Researcher: The target is a nuclear transport factor 2 family protein from Lactobacillaceae: MSLEELENKQAISEVISKFSALELDVDKQSELFTPDTHIEIFMDGNKVLEANGRQEMKEKFGTLTAEKSYHMNGQQVITLESAEKAIDLHYCKATLIAKDKEGNTTITTNYIRYTDTLVKQEGKWLISNRHQEFVITDTRPFNA

The starting binder is a nanobody, numbered sequentially along its chain: EVQLVESGGGLVQAGGSLRLSCVASGIEFGDGPNAWYRQPPGNERDWVATIFDHIENYADSVKGRFTVSRDNAKNTLYLQMNSLEPEDTATYYCWDNEGKIWGQGTLVTVSS

Folding the sequences together gives this model.
Amino acid sequence: MSLEELENKQAISEVISKFSALELDVDKQSELFTPDTHIEIFMDGNKVLEANGRQEMKEKFGTLTAEKSYHMNGQQVITLESAEKAIDLHYCKATLIAKDKEGNTTITTNYIRYTDTLVKQEGKWLISNRHQEFVITDTRPFNA
Amino acid sequence: EVQLVESGGGLVQAGGSLRLSCVASGIEFGDGPNAWYRQPPGNERDWVATIFDHIENYADSVKGRFTVSRDNAKNTLYLQMNSLEPEDTATYYCWDNEGKIWGQGTLVTVSS
């Protein structure tokens, strides 16, 4: 593996980590995507949402609220298809604390698998396509 | 027994409207995702619309014409379909994510 390949994989890993570290700041998260990005969300193998471009991403994901959130990234496999195109497969355990309709506090743990296509534009790796699968979702009462 | 039962399908002329209903029994709709899908004759099942908490999301082909809603007191999911086109001809299916369950479908035929 060349130094250039190592540098590209590290840069891609940093984009993915930054996305999760931004938690629910969708405005800043959108800057990690190409302007014409395409995002699809799946639950139990069924598409439940899609967004085309940064504006739709911000509109559709910016309404998601939680009192607290914690995103922990896991396994990551990066395949460089070229010097300027890559596929990133990674997992994330996303925990959200929120209130239900009755005002009770809940904790939701999402086990998410991402398949991201990234492209290098002007020296920066950006997500151009995202397939986001909610593999397991567990919601429980939370009394902290 | 847990089931979802769709109704309200039928034959309608292009430009017309229909309202589909999906009544759940043995399970209660909550704030989790509920969605409508459709399967045109001889084609794959396509996503139409999702309601999750208060957020509605639509496939581009139906945006502005279809409206999804959920009445938890009646345990019913709705799809209001306006300005129907022949391309909307399909069997429409209701889905509940929490129960991992599908309805059996209701046929909508849009004639020109």
């Amino acid at each position: 593996m060349s130094l250039e390949e190592l540098e590209n994989k590290q840069a891609i890993s940093e984009v993915i980590s930054k996305f999760s570290a931004l938690e629910l700041d969708v405005d800043k998260q959108s800057e990690l995507f190409t302007p014409d990005t395409h995002i699809e969300i799946f639950m139990d193998g069924n598409k439940v949402l899609e967004a085309n471009g940064r504006q739709e991403m911000k509109e559709k994901f910016g309404t998601l609220t939680a009192e607290k959130s914690y995103h922990m990234n896991g396994q990551q496999v990066i395949t460089l298809e070229s010097a300027e195109k890559a596929i990133d497969l990674h997992y994330c355990k996303a925990t959200l604390i929120a209130k239900d309709k009755e005002g009770n506090t809940t904790i939701t743990t999402n086990y998410i698998r991402y398949t991201d296509t990234l492209v290098k534009q002007e020296g920066k790796w950006l997500i151009s396509n995202r397939h986001q699968e909610f593999v397991i979702t567990d919601t429980r009462p939370f009394n902290a | 027994e847990v089931q979802l039962v769709e109704s309200g399908g039928g034959l309608v002329q292009a430009g017309g409207s229909l309202r589909l209903s999906c009544v759940a029994s043995g399970i209660e709709f909550g704030d989790g995702p509920n969605a409508w899908y459709r399967q045109p004759p001889g084609n794959e099942r396509d996503w139409v619309a999702t309601i999750f908490d208060h957020i509605e999301n639509y496939a581009d082909s139906v945006k502005g014409r279809f409206t999804v809603s959920r009445d938890n007191a009646k345990n019913t999911l709705y799809l209001q379909m306006n300005s129907l086109e022949p391309e909307d001809t399909a069997t429409y299916y209701c889905w509940d994510n929490e129960g991992k369950i599908w309805g059996q479908g209701t046929l909508v035929t849009v004639s020109s």

Modeller: Every structure and binding effect here is a computed prediction, not a measurement.

Researcher: Does I55->R, in the binder's CDR2, improve affinity?

Modeller: No, predicted affinity is steady. Isoleucine only grazes target T63, whereas arginine rests against it and hydrogen-bonds to both T63 and the target's E59 backbone. The extra bonds bring no clear benefit, so I55 stays.

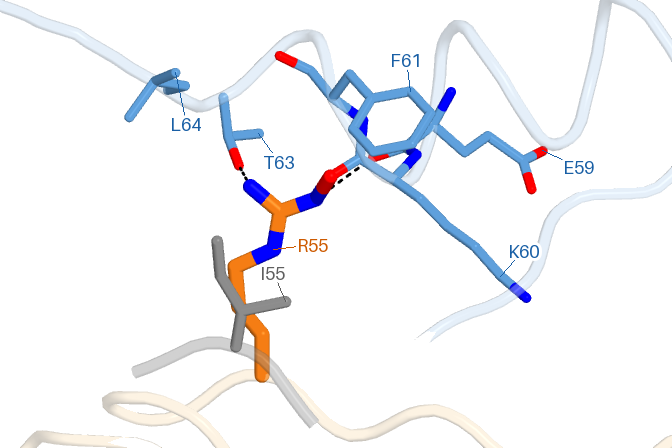
I55->R near target E59, K60 and T63, with the old side chain gray, the new one orange and target residues blue. Dashes in these pictures mark polar contacts in a single prediction; only those that persist from model to model count as bonds in the text.

Researcher: Do D31->K in CDR1 and W95->E in CDR3 push affinity up or down?

Modeller: Far down, by prediction, with no reliable docking. D31 forms a salt bridge with target K101, while W95 covers target M43, N46 and V48. Charge repulsion and lost hydrophobic cover could each contribute.

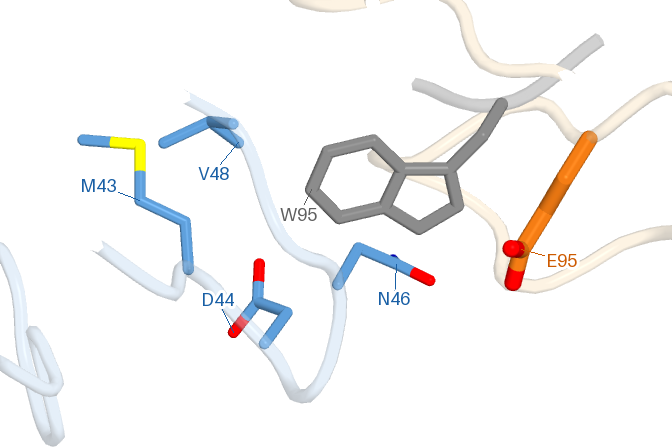
W95->E with target M43, N46 and V48.

Researcher: What do T50->M in CDR2 and K100->H in CDR3 do to the strength of the complex?

Modeller: They greatly weaken the modelled complex, leaving its arrangement uncertain. In the baseline, T50 sits against target V48 and hydrogen-bonds to its backbone, and K100 meets target D44. Methionine lacks threonine's hydroxyl, but either swap could be responsible.

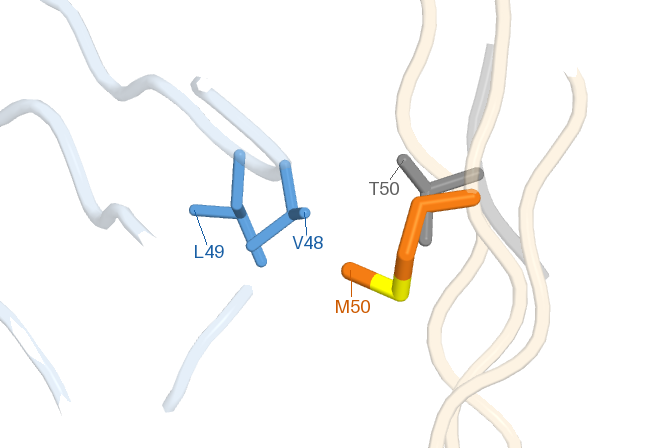
T50->M beside target V48 and L49.

Researcher: Characterise the effect of E98->K, in CDR3, on binding.

Modeller: Favourable: predicted binding improves, and this mutant becomes the baseline. Neither side chain touches the target consistently, so contacts don't explain the gain.

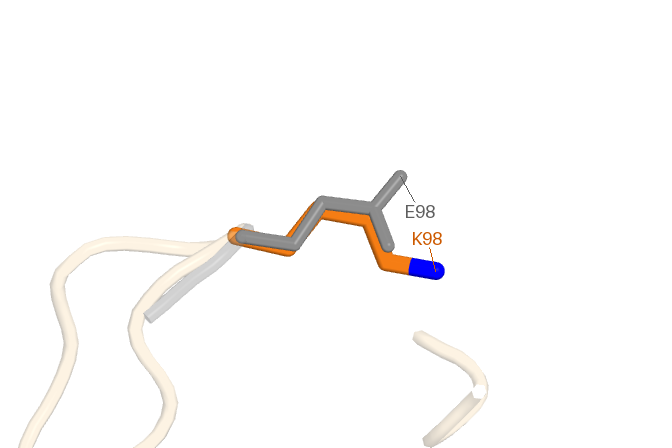
E98->K, with no target residue close enough to draw.

Researcher: Does I55->L improve affinity?

Modeller: No, expected affinity holds level, and the baseline stands. Isoleucine brushes target K60 and T63, while leucine settles more firmly against T63, apparently too small a difference to matter here.

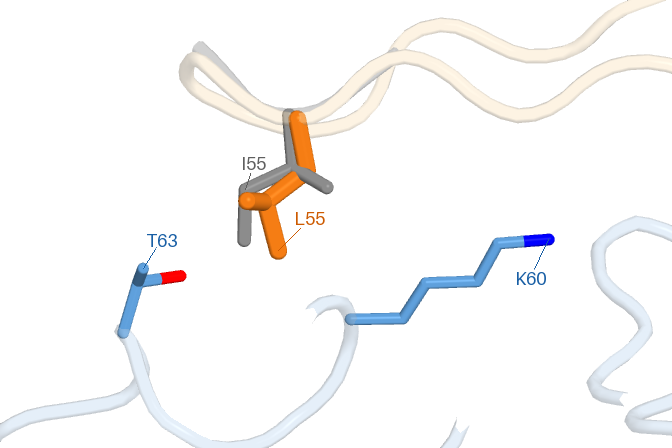
I55->L near target K60 and T63.

Researcher: Does T50->S move affinity up or down?

Modeller: Down, in the prediction. Serine keeps the contact and backbone hydrogen bond with target V48. Binder F52 gains contact with target M43, but binder N57 loses a hydrogen bond to the target's E50 backbone. Threonine's methyl may help seat CDR2 along this strand.

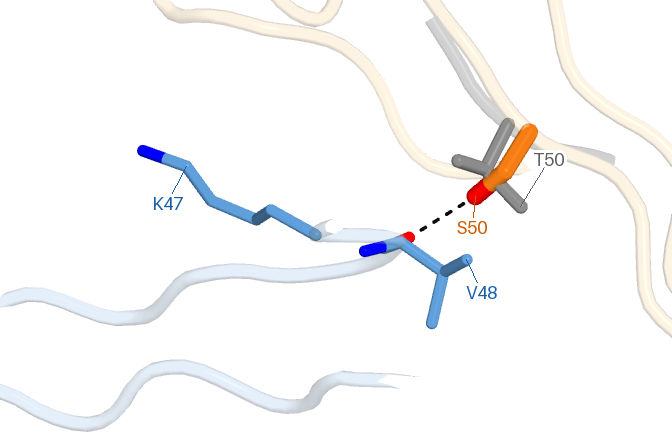
T50->S beside target K47 and V48.

Researcher: What does T50->D do to the complex?

Modeller: It is predicted to weaken it severely, and no dependable binding mode emerges. Aspartate probably puts a poorly solvated charge against target V48, and it lacks the hydroxyl that threonine offers that backbone.

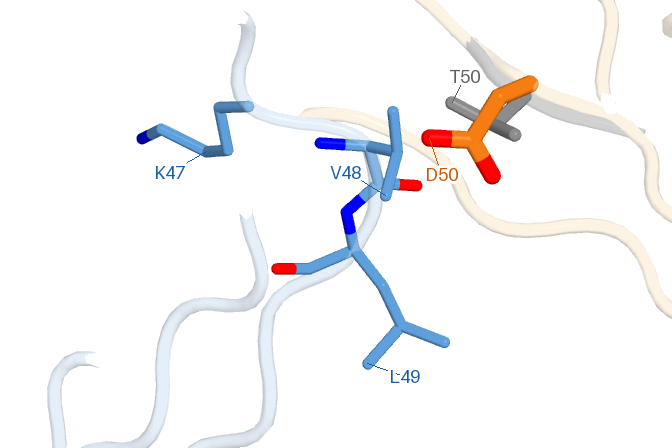
T50->D overlaid on the baseline's pose, with target K47, V48 and L49.

Researcher: Characterise the effect of D31->G with K100->I.

Modeller: Very unfavourable: computed binding suffers badly. D31's faint contact with target K101 disappears, as does K100's contact with target D44. Binder W95 also parts from target N46, and binder N97 from target M43, suggesting a wider loosening of CDR3.

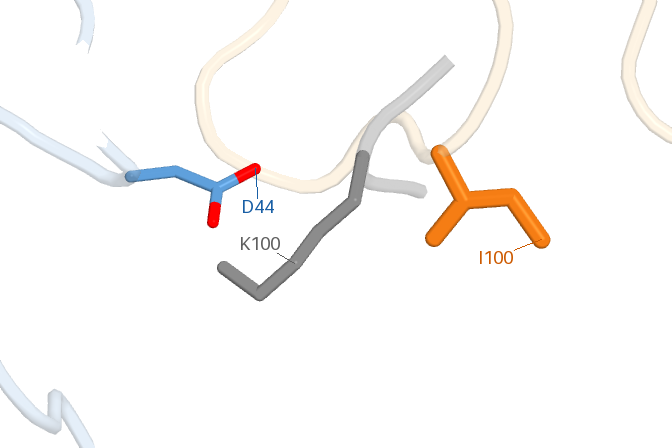
K100->I near target D44.

Researcher: Do T50->L, Y58->F and N97->K together improve affinity?

Modeller: No, predicted affinity drops steeply, and the binder has no convincing placement. Leucine cannot make T50's side-chain hydrogen bond to target V48. Y58, in CDR2, only skims target E50, while lysine brings charge to where CDR3's N97 meets the target's hydrophobic M43. Their effects can't be separated.

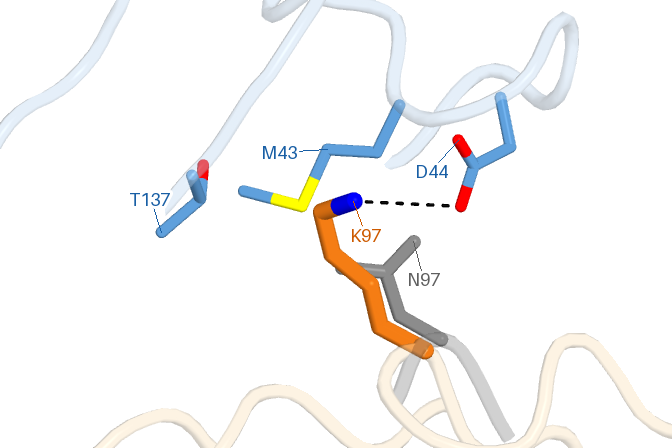
N97->K with target M43, D44 and T137.

Researcher: Which way do F52->L, W95->S and N97->W push affinity?

Modeller: Sharply down, as modelled. In CDR2, position 52 trades a light touch on target M43 for equally light ones on L49 and L64. W97 keeps target M43 and adds T137, but S95 loses tryptophan's hold on target M43, N46 and V48, and binder K100 leaves target D44. A tryptophan nearby seemingly cannot replace the one at 95.

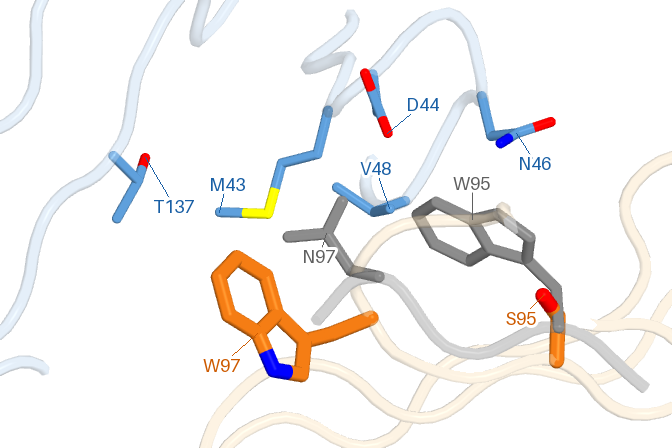
N97->W and W95->S with target M43, N46, V48 and T137.

Researcher: What does P33->M, in CDR1, do to the strength of the complex?

Modeller: It weakens the predicted complex. Proline rests on target M43, and methionine reaches V48 too. Binder K100 gains a salt bridge to target D44, but binder W95 loses target N46. The longer side chain may crowd that tryptophan, or the loop may need proline's rigidity.

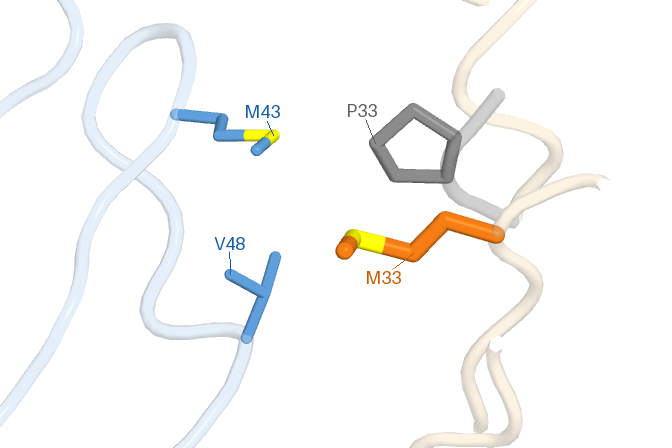
P33->M beside target M43 and V48.

Researcher: Characterise the effect of T50->N, I55->Y and N57->G, all in CDR2.

Modeller: Strongly unfavourable for predicted binding, with no trustworthy pose. In the baseline, T50 and N57 hydrogen-bond to the target backbone at V48 and E50, N57 also lies against target L49 and K60, and I55 is peripheral. Disturbing both anchors on one strand plausibly explains the loss.

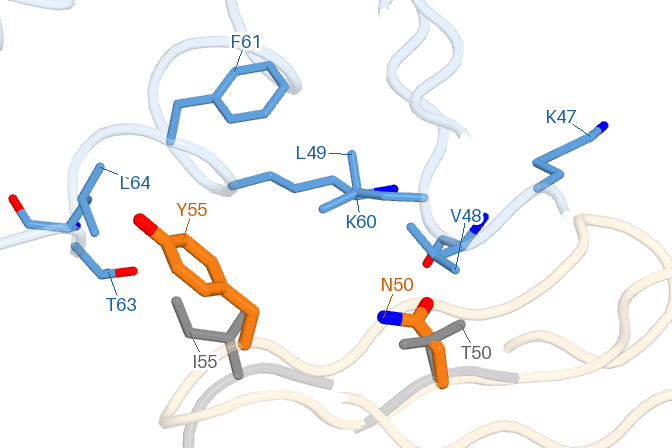
I55->Y and T50->N overlaid on the baseline's pose, with target V48, L49, K60 and T63.

Researcher: Does T50->R improve affinity?

Modeller: No, computed affinity falls a long way, and the docking is unresolved. Arginine is probably too long and too charged for the space threonine fills against target V48.

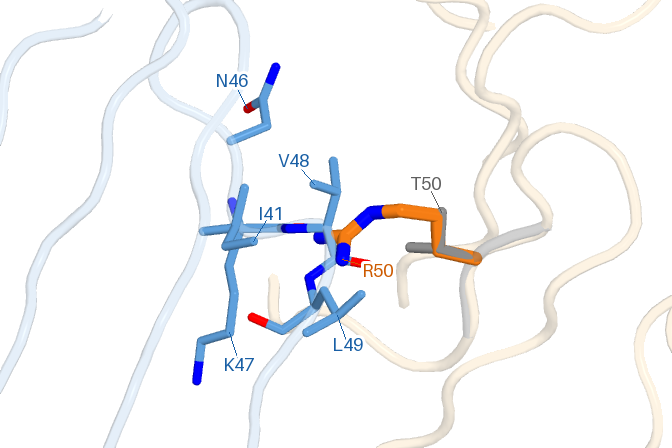
T50->R overlaid on the baseline's pose, with target K47, V48 and L49.

Researcher: Do H54->K, N57->D and K98->E send affinity up or down?

Modeller: Up, by prediction, making this mutant the baseline, with glutamate restored at 98. D57 keeps asparagine's contacts with target L49 and K60 and its bond to the E50 backbone, and adds a salt bridge to K60. Binder F52 also settles against target M43. Binder positions 54 and 98 make no lasting contact before or after, so the bridge is the likeliest cause, though no mutant isolates it.

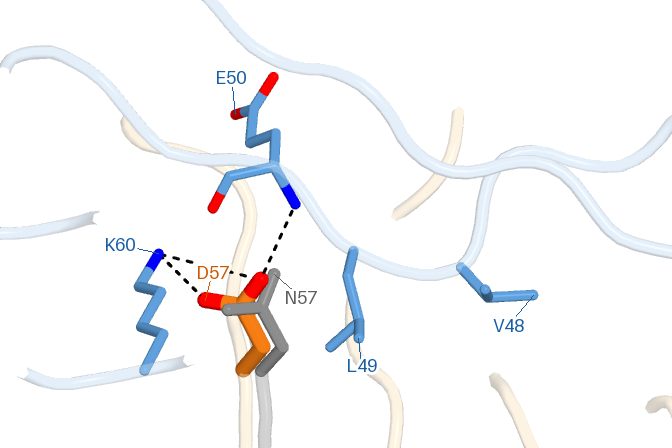
N57->D with target L49, E50 and K60.

Researcher: What do F52->D and N97->F do to the complex?

Modeller: They weaken it in the model. F97 retains target M43 and adds D44, which also gains a salt bridge from binder K100. However, D52 loses phenylalanine's contact with M43, and that hydrophobic loss may outweigh the additions.

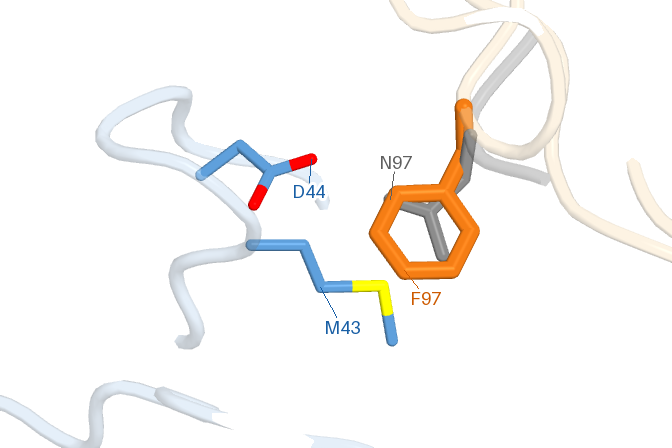
N97->F beside target M43 and D44.

Researcher: Characterise the effect of I55->L, D57->Y and K100->N.

Modeller: Unfavourable: expected binding suffers greatly. Position 55 goes from glancing contacts to lying against target T63 and L64, and N100 still meets target D44. Y57 stays against target L49 and K60 but forfeits both the K60 salt bridge and the E50 backbone bond, probably the main cost.

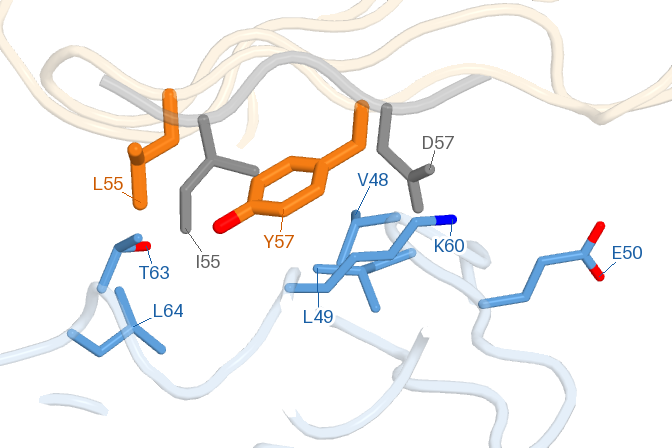
D57->Y and I55->L with target L49, E50, K60, T63 and L64.

Researcher: Do D53->P and I55->L, both in CDR2, improve affinity?

Modeller: Yes, predicted affinity improves, and both join the baseline. Position 53 makes no stable contact either way, while L55 leans on target K60, which isoleucine only grazes. Binder F52 shifts from target M43 to V48 and L49, and binder D31 gains a hydrogen bond to the target's K101 backbone. Since I55->L alone is neutral on an earlier baseline, proline may be helping by shaping the loop.

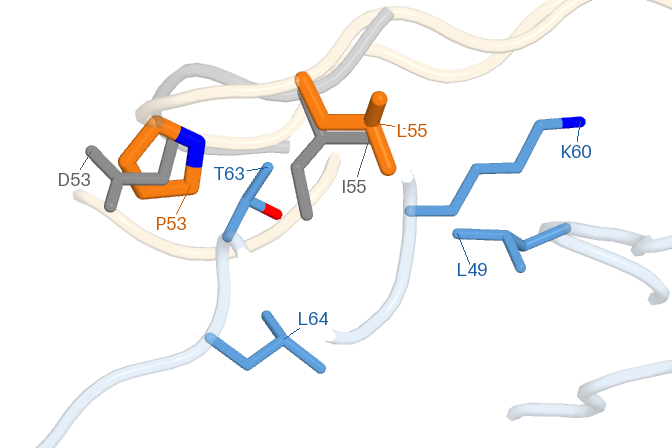
I55->L and D53->P with target L49, K60, T63 and L64.

Researcher: Does D31->E push affinity up or down?

Modeller: Neither direction, the prediction suggests, so D31 stays. Both acids touch target K101 and hydrogen-bond to its backbone, so the extra length seems tolerated.

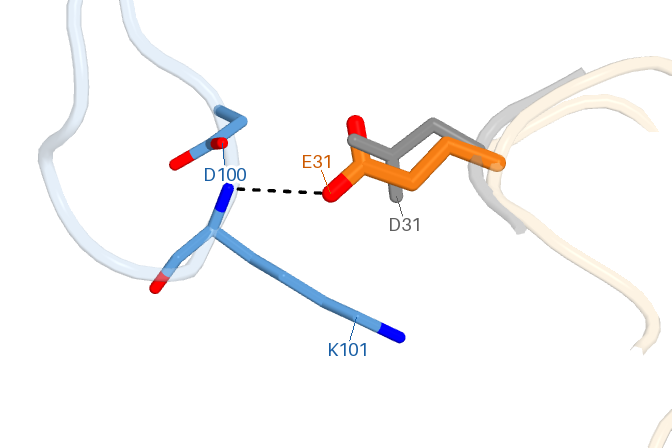
D31->E near target D100 and K101.

Researcher: Which design is best overall?

Modeller: The one carrying D53->P, H54->K, I55->L and N57->D, which has a confidently modelled interface and is predicted to bind far better than the start: EVQLVESGGGLVQAGGSLRLSCVASGIEFGDGPNAWYRQPPGNERDWVATIFPKLEDYADSVKGRFTVSRDNAKNTLYLQMNSLEPEDTATYYCWDNEGKIWGQGTLVTVSS

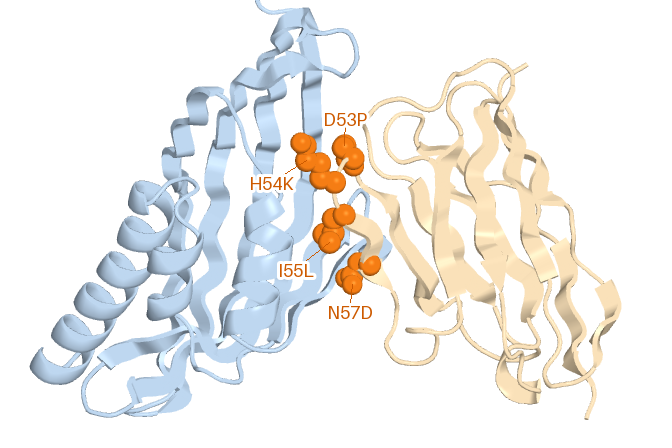
The whole final complex, with the target pale blue, the binder pale orange and side chains that differ from the start as orange spheres.

Researcher: What does this target want from a binder?

Modeller: The predictions favour hydrogen bonds to the target's strand backbone, surrounded by hydrophobic cover. Binder Y37, T50 and D57 bond to target K47, V48 and E50 respectively, and the acid at 57 also pairs with target K60 on a helix. The cover comes from binder W47 and F52 over target V48 and L49, and from binder P33, W95 and W102 around target M43 and N46. Further out, the favoured binder has an acid at 31 facing target K101, lysine at 100 facing target D44, and proline at 53 with leucine at 55.

The predictions argue against replacing binder T50, even with serine, or putting methionine at 33. Mutants that remove W95 or the polar side chain at 57 also fare badly, though always alongside other swaps. Avoid trading these anchors for new contacts elsewhere, since extra contacts alone often bring no predicted gain.